User: A lone histidine sits in a site rich in glycine, alanine and serine on this target, a bacterial repeat domain-containing protein from a Deltaproteobacteria bacterium. The binder is an antibody Fv, numbered sequentially along each chain.

Target: MVVSITVIGAGAVRVPALNSTCHGSCSFPVAPGSIIRLDVADDVPTSFAGWSGACAGTGVCDLVVRERVSVAATFAPSPNG

Starting design: VH: QVQLVQSGAEVKKPGSSVKVSCKASGGTFDNYAISWVRQAPGQGLEWMGWIVPIVGKPNYAQKFQGRVIITADESSNTAYMELNSLKSEDTAVYYCAKEMDNNNPNDPASSTNAFAIWGQGTMVTVSS VL: DIVLTQTPLSLPVSLGDQASISCRSSQSLFLKGWGNFLHWYLQKPGQSPKLLIYKASNRASGVPDRFSGSGSGTDFTLKISRVEAEDLGVYFCSQDYNVMSYTFGAGTKLELK

In silico complex, binder last:
């Protein structure tokens, strides 16, 4: 199964299980039933506006991958910039 | 190379709606955003919103919030923009545009949302 | 919204001239490690815009090396070292610093004297 990640704006998504970080669109195969965590890299210069697709809100995104999964992460300038 | 092919020109009356399509040909949208941008005759460019087709949730420019609906059908490689409650000032060429592919996702310096591929444009004329 | 102010709005030239177009942003478009979120497009008469320069100074694929971009932060410049007939049209700068509100400059029309 494939996990697709779209990053919009100046930010990054960490994928701890792969020890990798996506600064733009990326995708990777996983075994069906895999548990995958996505979170925001802690050195990004912008505000995290949230997840969309298979995750929502601004917290950590935890996925149980039973079929193809698509997630977007959106980053916008900090309001106190 | 991916090409964006848009639906044909439309003539509409005030108060009606228009729905413009944007089909990816020679490839797919992949996991990149598609934006809609319009240009009134003799005017500059105005961004309306974006969607990531495989995710399906759009983001709208504040000016168009409540009047624009941006959707995508990933299975047909087609994105749509619908503009409601048309007025004469909505007369414009409407473009779809795809973000530039990222050749090196591990390098923040290579990351951009610049519009690398544009559709041919769709003229929408609103007149009584 | 981030306002992009282009100068001049009209730039009459002779073929072979050097041309210089300015884009000024109402706030900095620079992020350390990411670069400058400023792009340049050319729209020839009757055509869609085409990407020329991304991230202030990088030429898009197929763009001749007579085009160059420079600047950082709030002040950006597009230069054409020798204007050719195919370069005539309207040049727009744009920013994607704020993906919740993409904006464009008003355009600079490059035209023959």

Where does the antibody sit?

Advisor: All structures and outcomes here are computed, not measured. Heavy CDR-H1 and CDR-H2 cover target strands around T6, I8 and S70, while CDR-H3 meets the histidine, H23. Light CDR-L1 faces target A10, H23 and P45, and CDR-L3 reaches I8 and P77. Each design is compared with the template, the best design so far.

User: What does light W34->Y do in CDR-L1?

Advisor: It is predicted to stabilize the complex. Tryptophan rests against target A10, G11, H23 and P45. Tyrosine still touches A10 and P45 but hydrogen bonds to H23 and the G11 backbone. These bonds probably outweigh small losses elsewhere, including a bond from heavy P105 to H23. This design becomes the template.

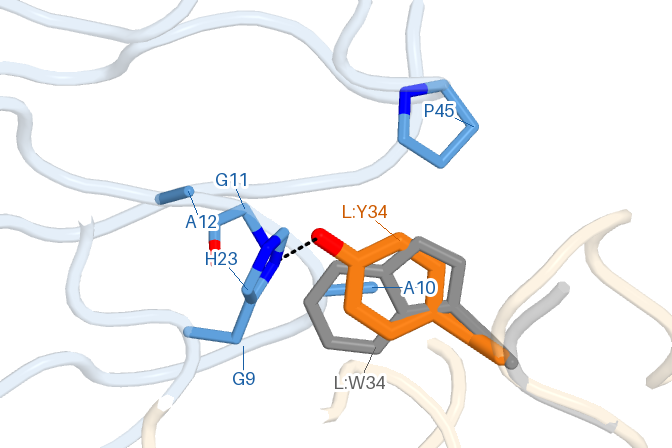
Light W34->Y near target A10, G11, H23 and P45, with the old side chain gray, the new one orange and target residues blue. Each close-up shows one of several predicted models, with close polar atoms joined by dashes; the text goes by what most predictions agree on, which may be fewer bonds.

User: And light V99->G in CDR-L3?

Advisor: The predicted effect is negative. Valine leans on target I8, whereas glycine only grazes I8, G9 and F75. Losing that hydrophobic contact, and perhaps loosening the loop, seems to cost more than light M100 gains by reaching target T74. Valine stays.

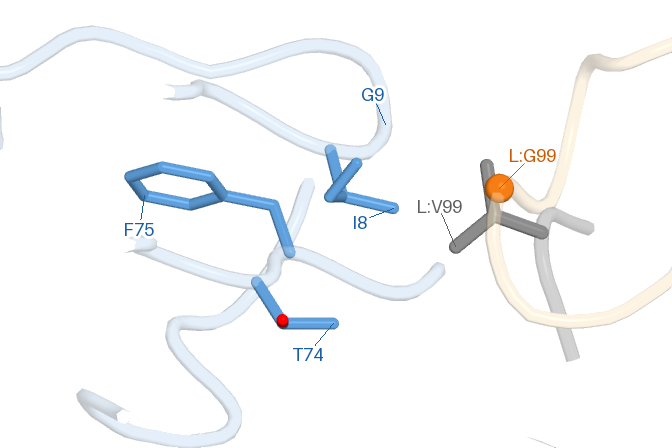
Light V99->G with target I8, G9 and F75.

User: How about light L31->Y in CDR-L1?

Advisor: The modelled interface improves. Leucine touches only target P45, while tyrosine spans A10, P45 and T46. A broad ring plausibly suits these small loop residues. Light Y34 also settles against target H23, and heavy P105 against G24. The mutation joins the template.

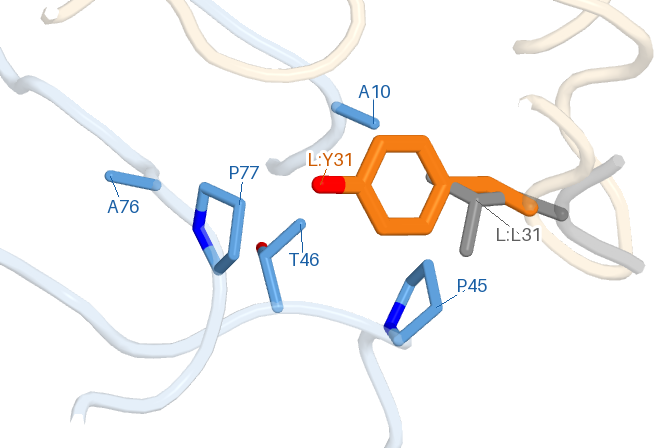
Light L31->Y with target A10, P45 and T46.

User: What happens with light Y34->H?

Advisor: It is predicted to diminish binding. Histidine stays against target A10 and P45 but loses tyrosine's contacts with G11 and H23, hydrogen bonds included. It is probably too short to reach those partners, so Y34 remains.

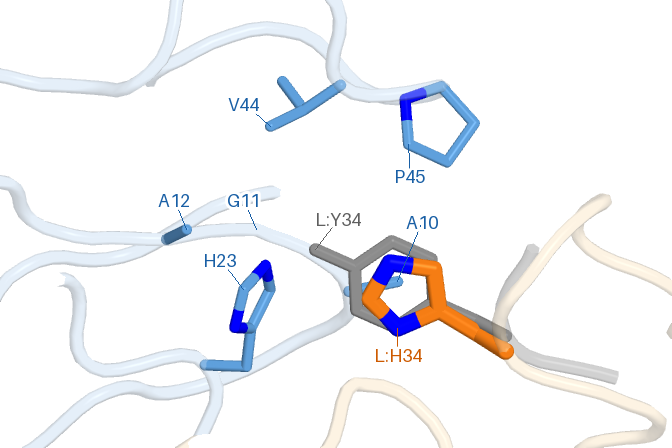
Light Y34->H with target A10, G11, H23 and P45.

User: What about light Y97->W in CDR-L3?

Advisor: The mutation is predicted to be harmless, with no clear benefit. Either ring lies against target P77, a typical aromatic pairing with proline. Light V99 picks up target A76, but the larger ring finds no new partner. The template keeps tyrosine.

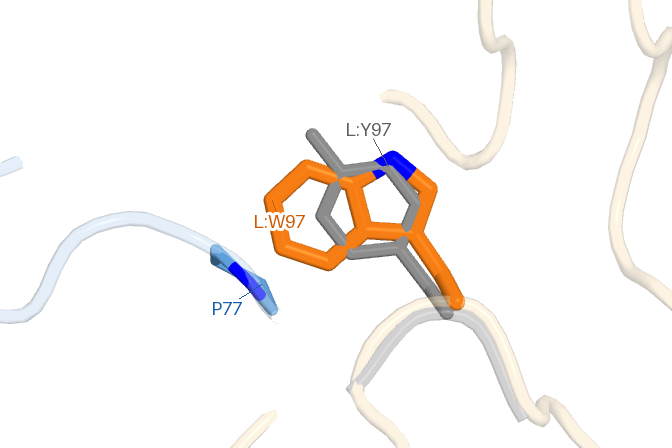
Light Y97->W with target P77.

User: In CDR-H3, what does heavy N113->G do?

Advisor: The predicted effect is neutral. Asparagine hydrogen bonds to the target G9 backbone, and glycine makes no lasting contact. That bond apparently adds little, perhaps because water can serve equally well. The template is unchanged.

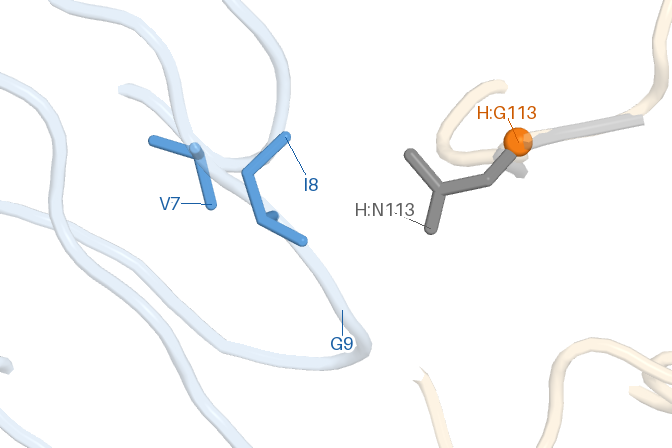
Heavy N113->G with target G9.

User: And heavy N113->V?

Advisor: The modelled interface holds about steady. Valine gives up the bond to target G9 and merely brushes that residue, while the heavy N31 backbone gains a bond to target S25. The G9 bond again looks dispensable, but with no gain, N113 stays.

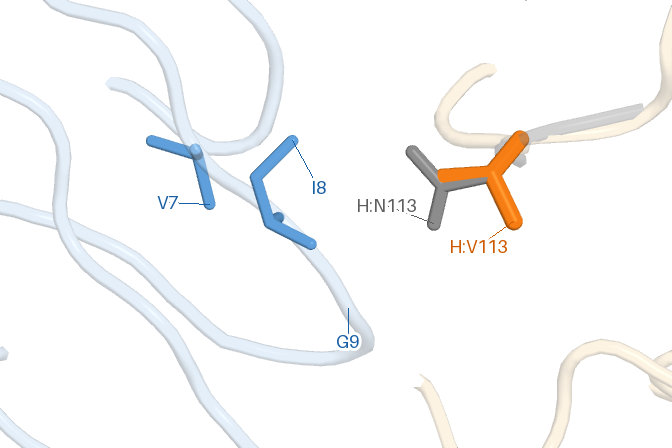
Heavy N113->V with target G9.

User: How does heavy S111->R fare in the same loop?

Advisor: It is predicted to destabilize the complex. In the template, serine sits lightly by target G9, A10 and H23. Arginine bonds to the backbones of V7 and H23, but heavy P105 loses its backbone bond and other contact with target G24, and light Y34 no longer presses against H23. The long side chain probably displaces its neighbours, so serine is retained.

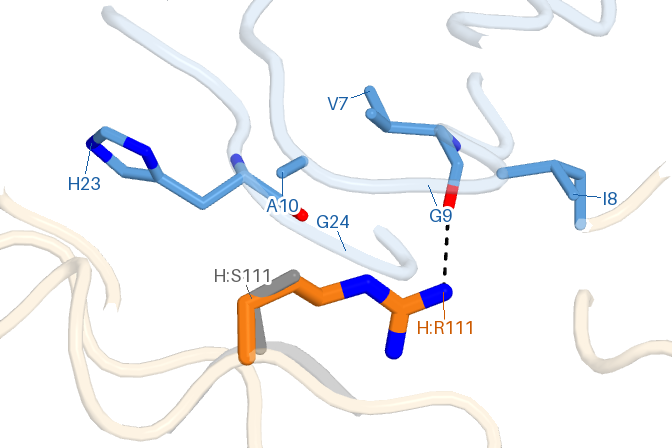
Heavy S111->R with target V7, H23 and G24.

User: What does light N98->Y do in CDR-L3?

Advisor: It is predicted to be very harmful. Asparagine sits against target P77, but with tyrosine the antibody has no reliable modelled placement, so its contacts cannot be read. The ring may not fit, though that is a guess. The template keeps N98.

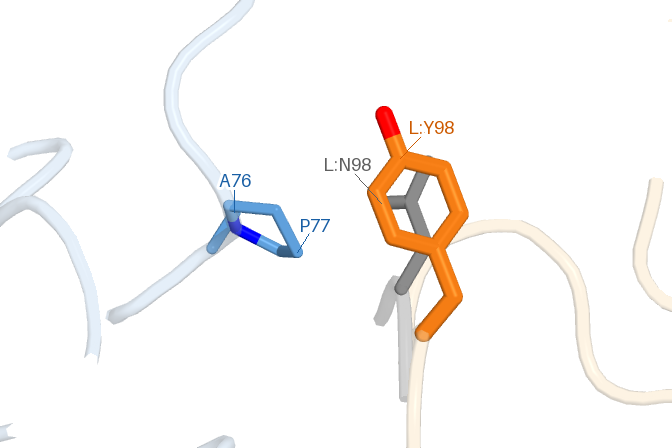
Light N98->Y with target A76 and P77.

User: What about heavy E99->R in CDR-H3?

Advisor: Predicted binding is about the same. Glutamate only skims target I8, while arginine bonds to S25 and the V7 backbone, and heavy N31 gains contact with S25. However, heavy P105 lets go of target G24 and heavy N113 loses its G9 bond. Gains and losses seem to cancel, and E99 stays.

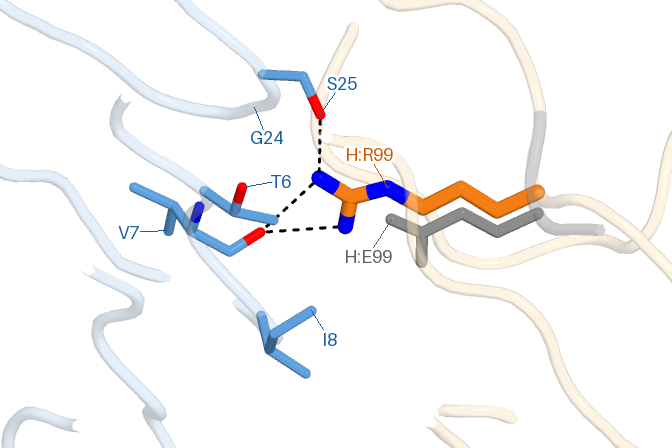
Heavy E99->R with target V7, I8 and S25.

User: And heavy N113->Y?

Advisor: The modelled interface deteriorates. Tyrosine still bonds to the target G9 backbone, adds a bond to the V7 backbone and lies against I8 and G9. These contacts do not explain the decline. Since glycine and valine are tolerated, the ring's bulk may strain the loop. Asparagine remains.

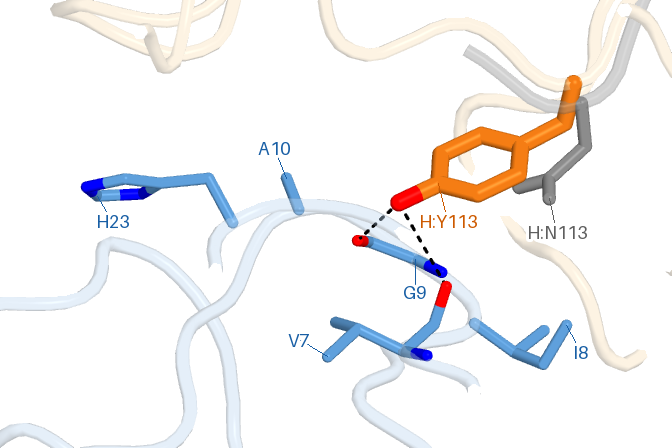
Heavy N113->Y with target V7, I8 and G9.

User: What happens with light F37->H in CDR-L1?

Advisor: The predicted effect is positive. Phenylalanine rests on target A10, histidine scarcely reaches it, and light V99 regains contact with target G9. The contacts offer no clear explanation, though a smaller, more polar ring may let the loops settle. The template takes H37.

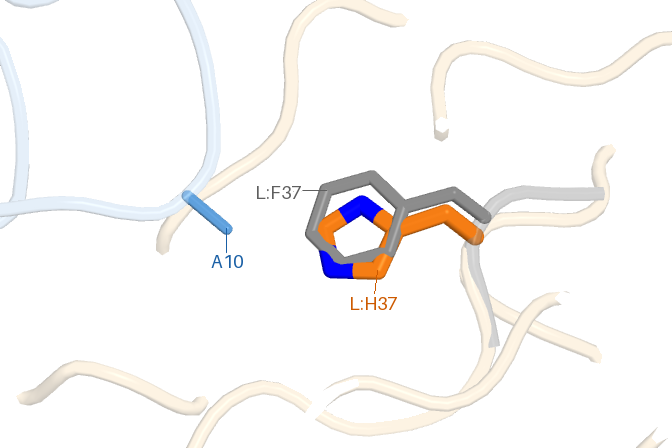
Light F37->H with target A10.

User: How about light N98->F?

Advisor: It is predicted to destabilize the complex severely. Phenylalanine adds target A76 to asparagine's P77 contact, and heavy N102 reaches G24. Yet heavy W50 loses target T74, and heavy V52 loses I8. Together with the tyrosine result, this suggests that a bulky ring here shifts the antibody out of place. N98 is kept.

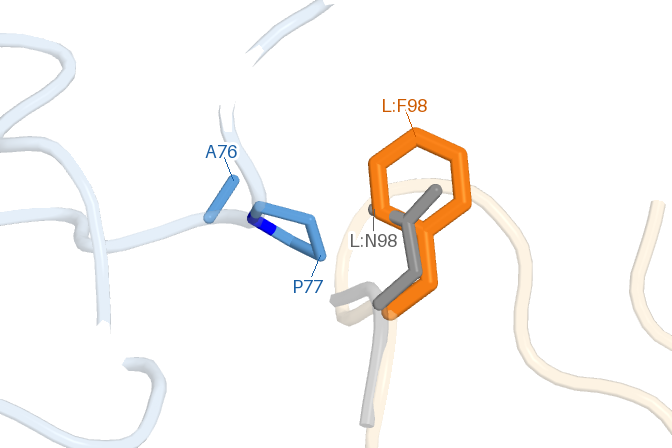
Light N98->F with target A76 and P77.

User: In CDR-H2, what does heavy I54->V do?

Advisor: It is predicted to be harmless, though no better. Both side chains touch target S70, so isoleucine's extra carbon seems unimportant. Heavy N31 gains target S4 and heavy V55 gains G53, to no clear effect. The template keeps I54.

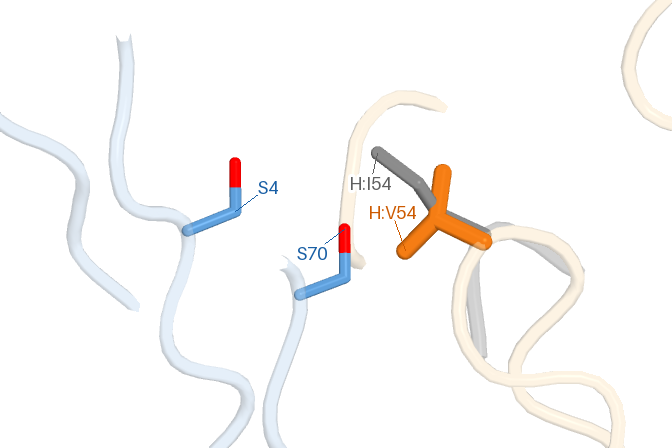
Heavy I54->V with target S4 and S70.

User: And light M100->W in CDR-L3?

Advisor: It is predicted to boost binding. Methionine touches only target A76, whereas tryptophan covers A49, T74 and A76. Their short side chains likely leave room for a wide, flat ring. Light V99 trades target G9 for A76, and heavy N102 replaces P105 against G24. The mutation enters the template.

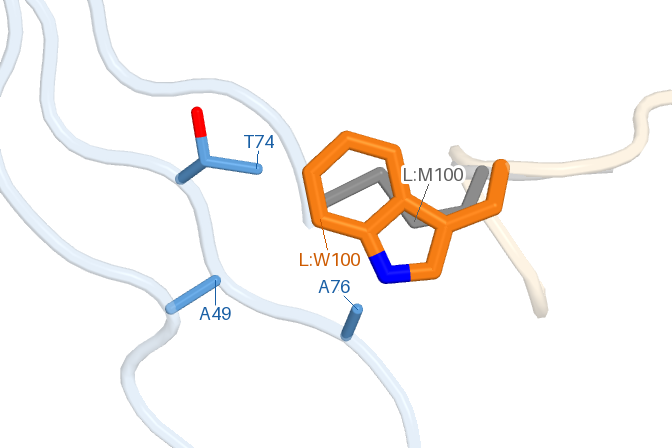
Light M100->W with target A49, T74 and A76.

User: Which design is best overall?

Advisor: The one combining light L31->Y, W34->Y, F37->H and M100->W with the original heavy chain. It is predicted to bind far better than the start, and its interface is modelled with confidence.

Final design: VH: QVQLVQSGAEVKKPGSSVKVSCKASGGTFDNYAISWVRQAPGQGLEWMGWIVPIVGKPNYAQKFQGRVIITADESSNTAYMELNSLKSEDTAVYYCAKEMDNNNPNDPASSTNAFAIWGQGTMVTVSS VL: DIVLTQTPLSLPVSLGDQASISCRSSQSLFYKGYGNHLHWYLQKPGQSPKLLIYKASNRASGVPDRFSGSGSGTDFTLKISRVEAEDLGVYFCSQDYNVWSYTFGAGTKLELK

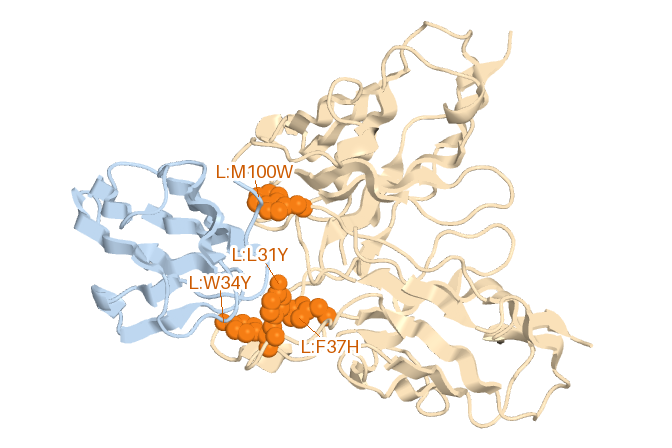
The final complex, with the target pale blue, the binder pale orange and side chains that differ from the start as orange spheres.

User: What does this target want from a binder?

Advisor: The predictions favor aromatic rings laid over its small residues: tyrosine at light 31 across target A10, P45 and T46, and tryptophan at light 100 across A49, T74 and A76. At light 34 they favor tyrosine, which can hydrogen bond to target H23 and the G11 backbone. They also prefer valine to glycine at light 99, against target I8, and histidine to phenylalanine at light 37.

The heavy chain supplies the rest of the modelled interface. Its N31 bonds to the target backbone at I5 and C26, W50 and V52 cover I8, P105 and P108 meet H23, and E74 forms a salt bridge with R68. These positions are not varied, so their preferences are unknown.

Light 97, heavy 54 and heavy 99 tolerate the mutations tried. The predictions disfavor histidine at light 34, arginine at heavy 111, tyrosine at heavy 113 and, above all, phenylalanine or tyrosine at light 98. They favor extra bulk only where it appears to fit without disturbing the rest of the interface.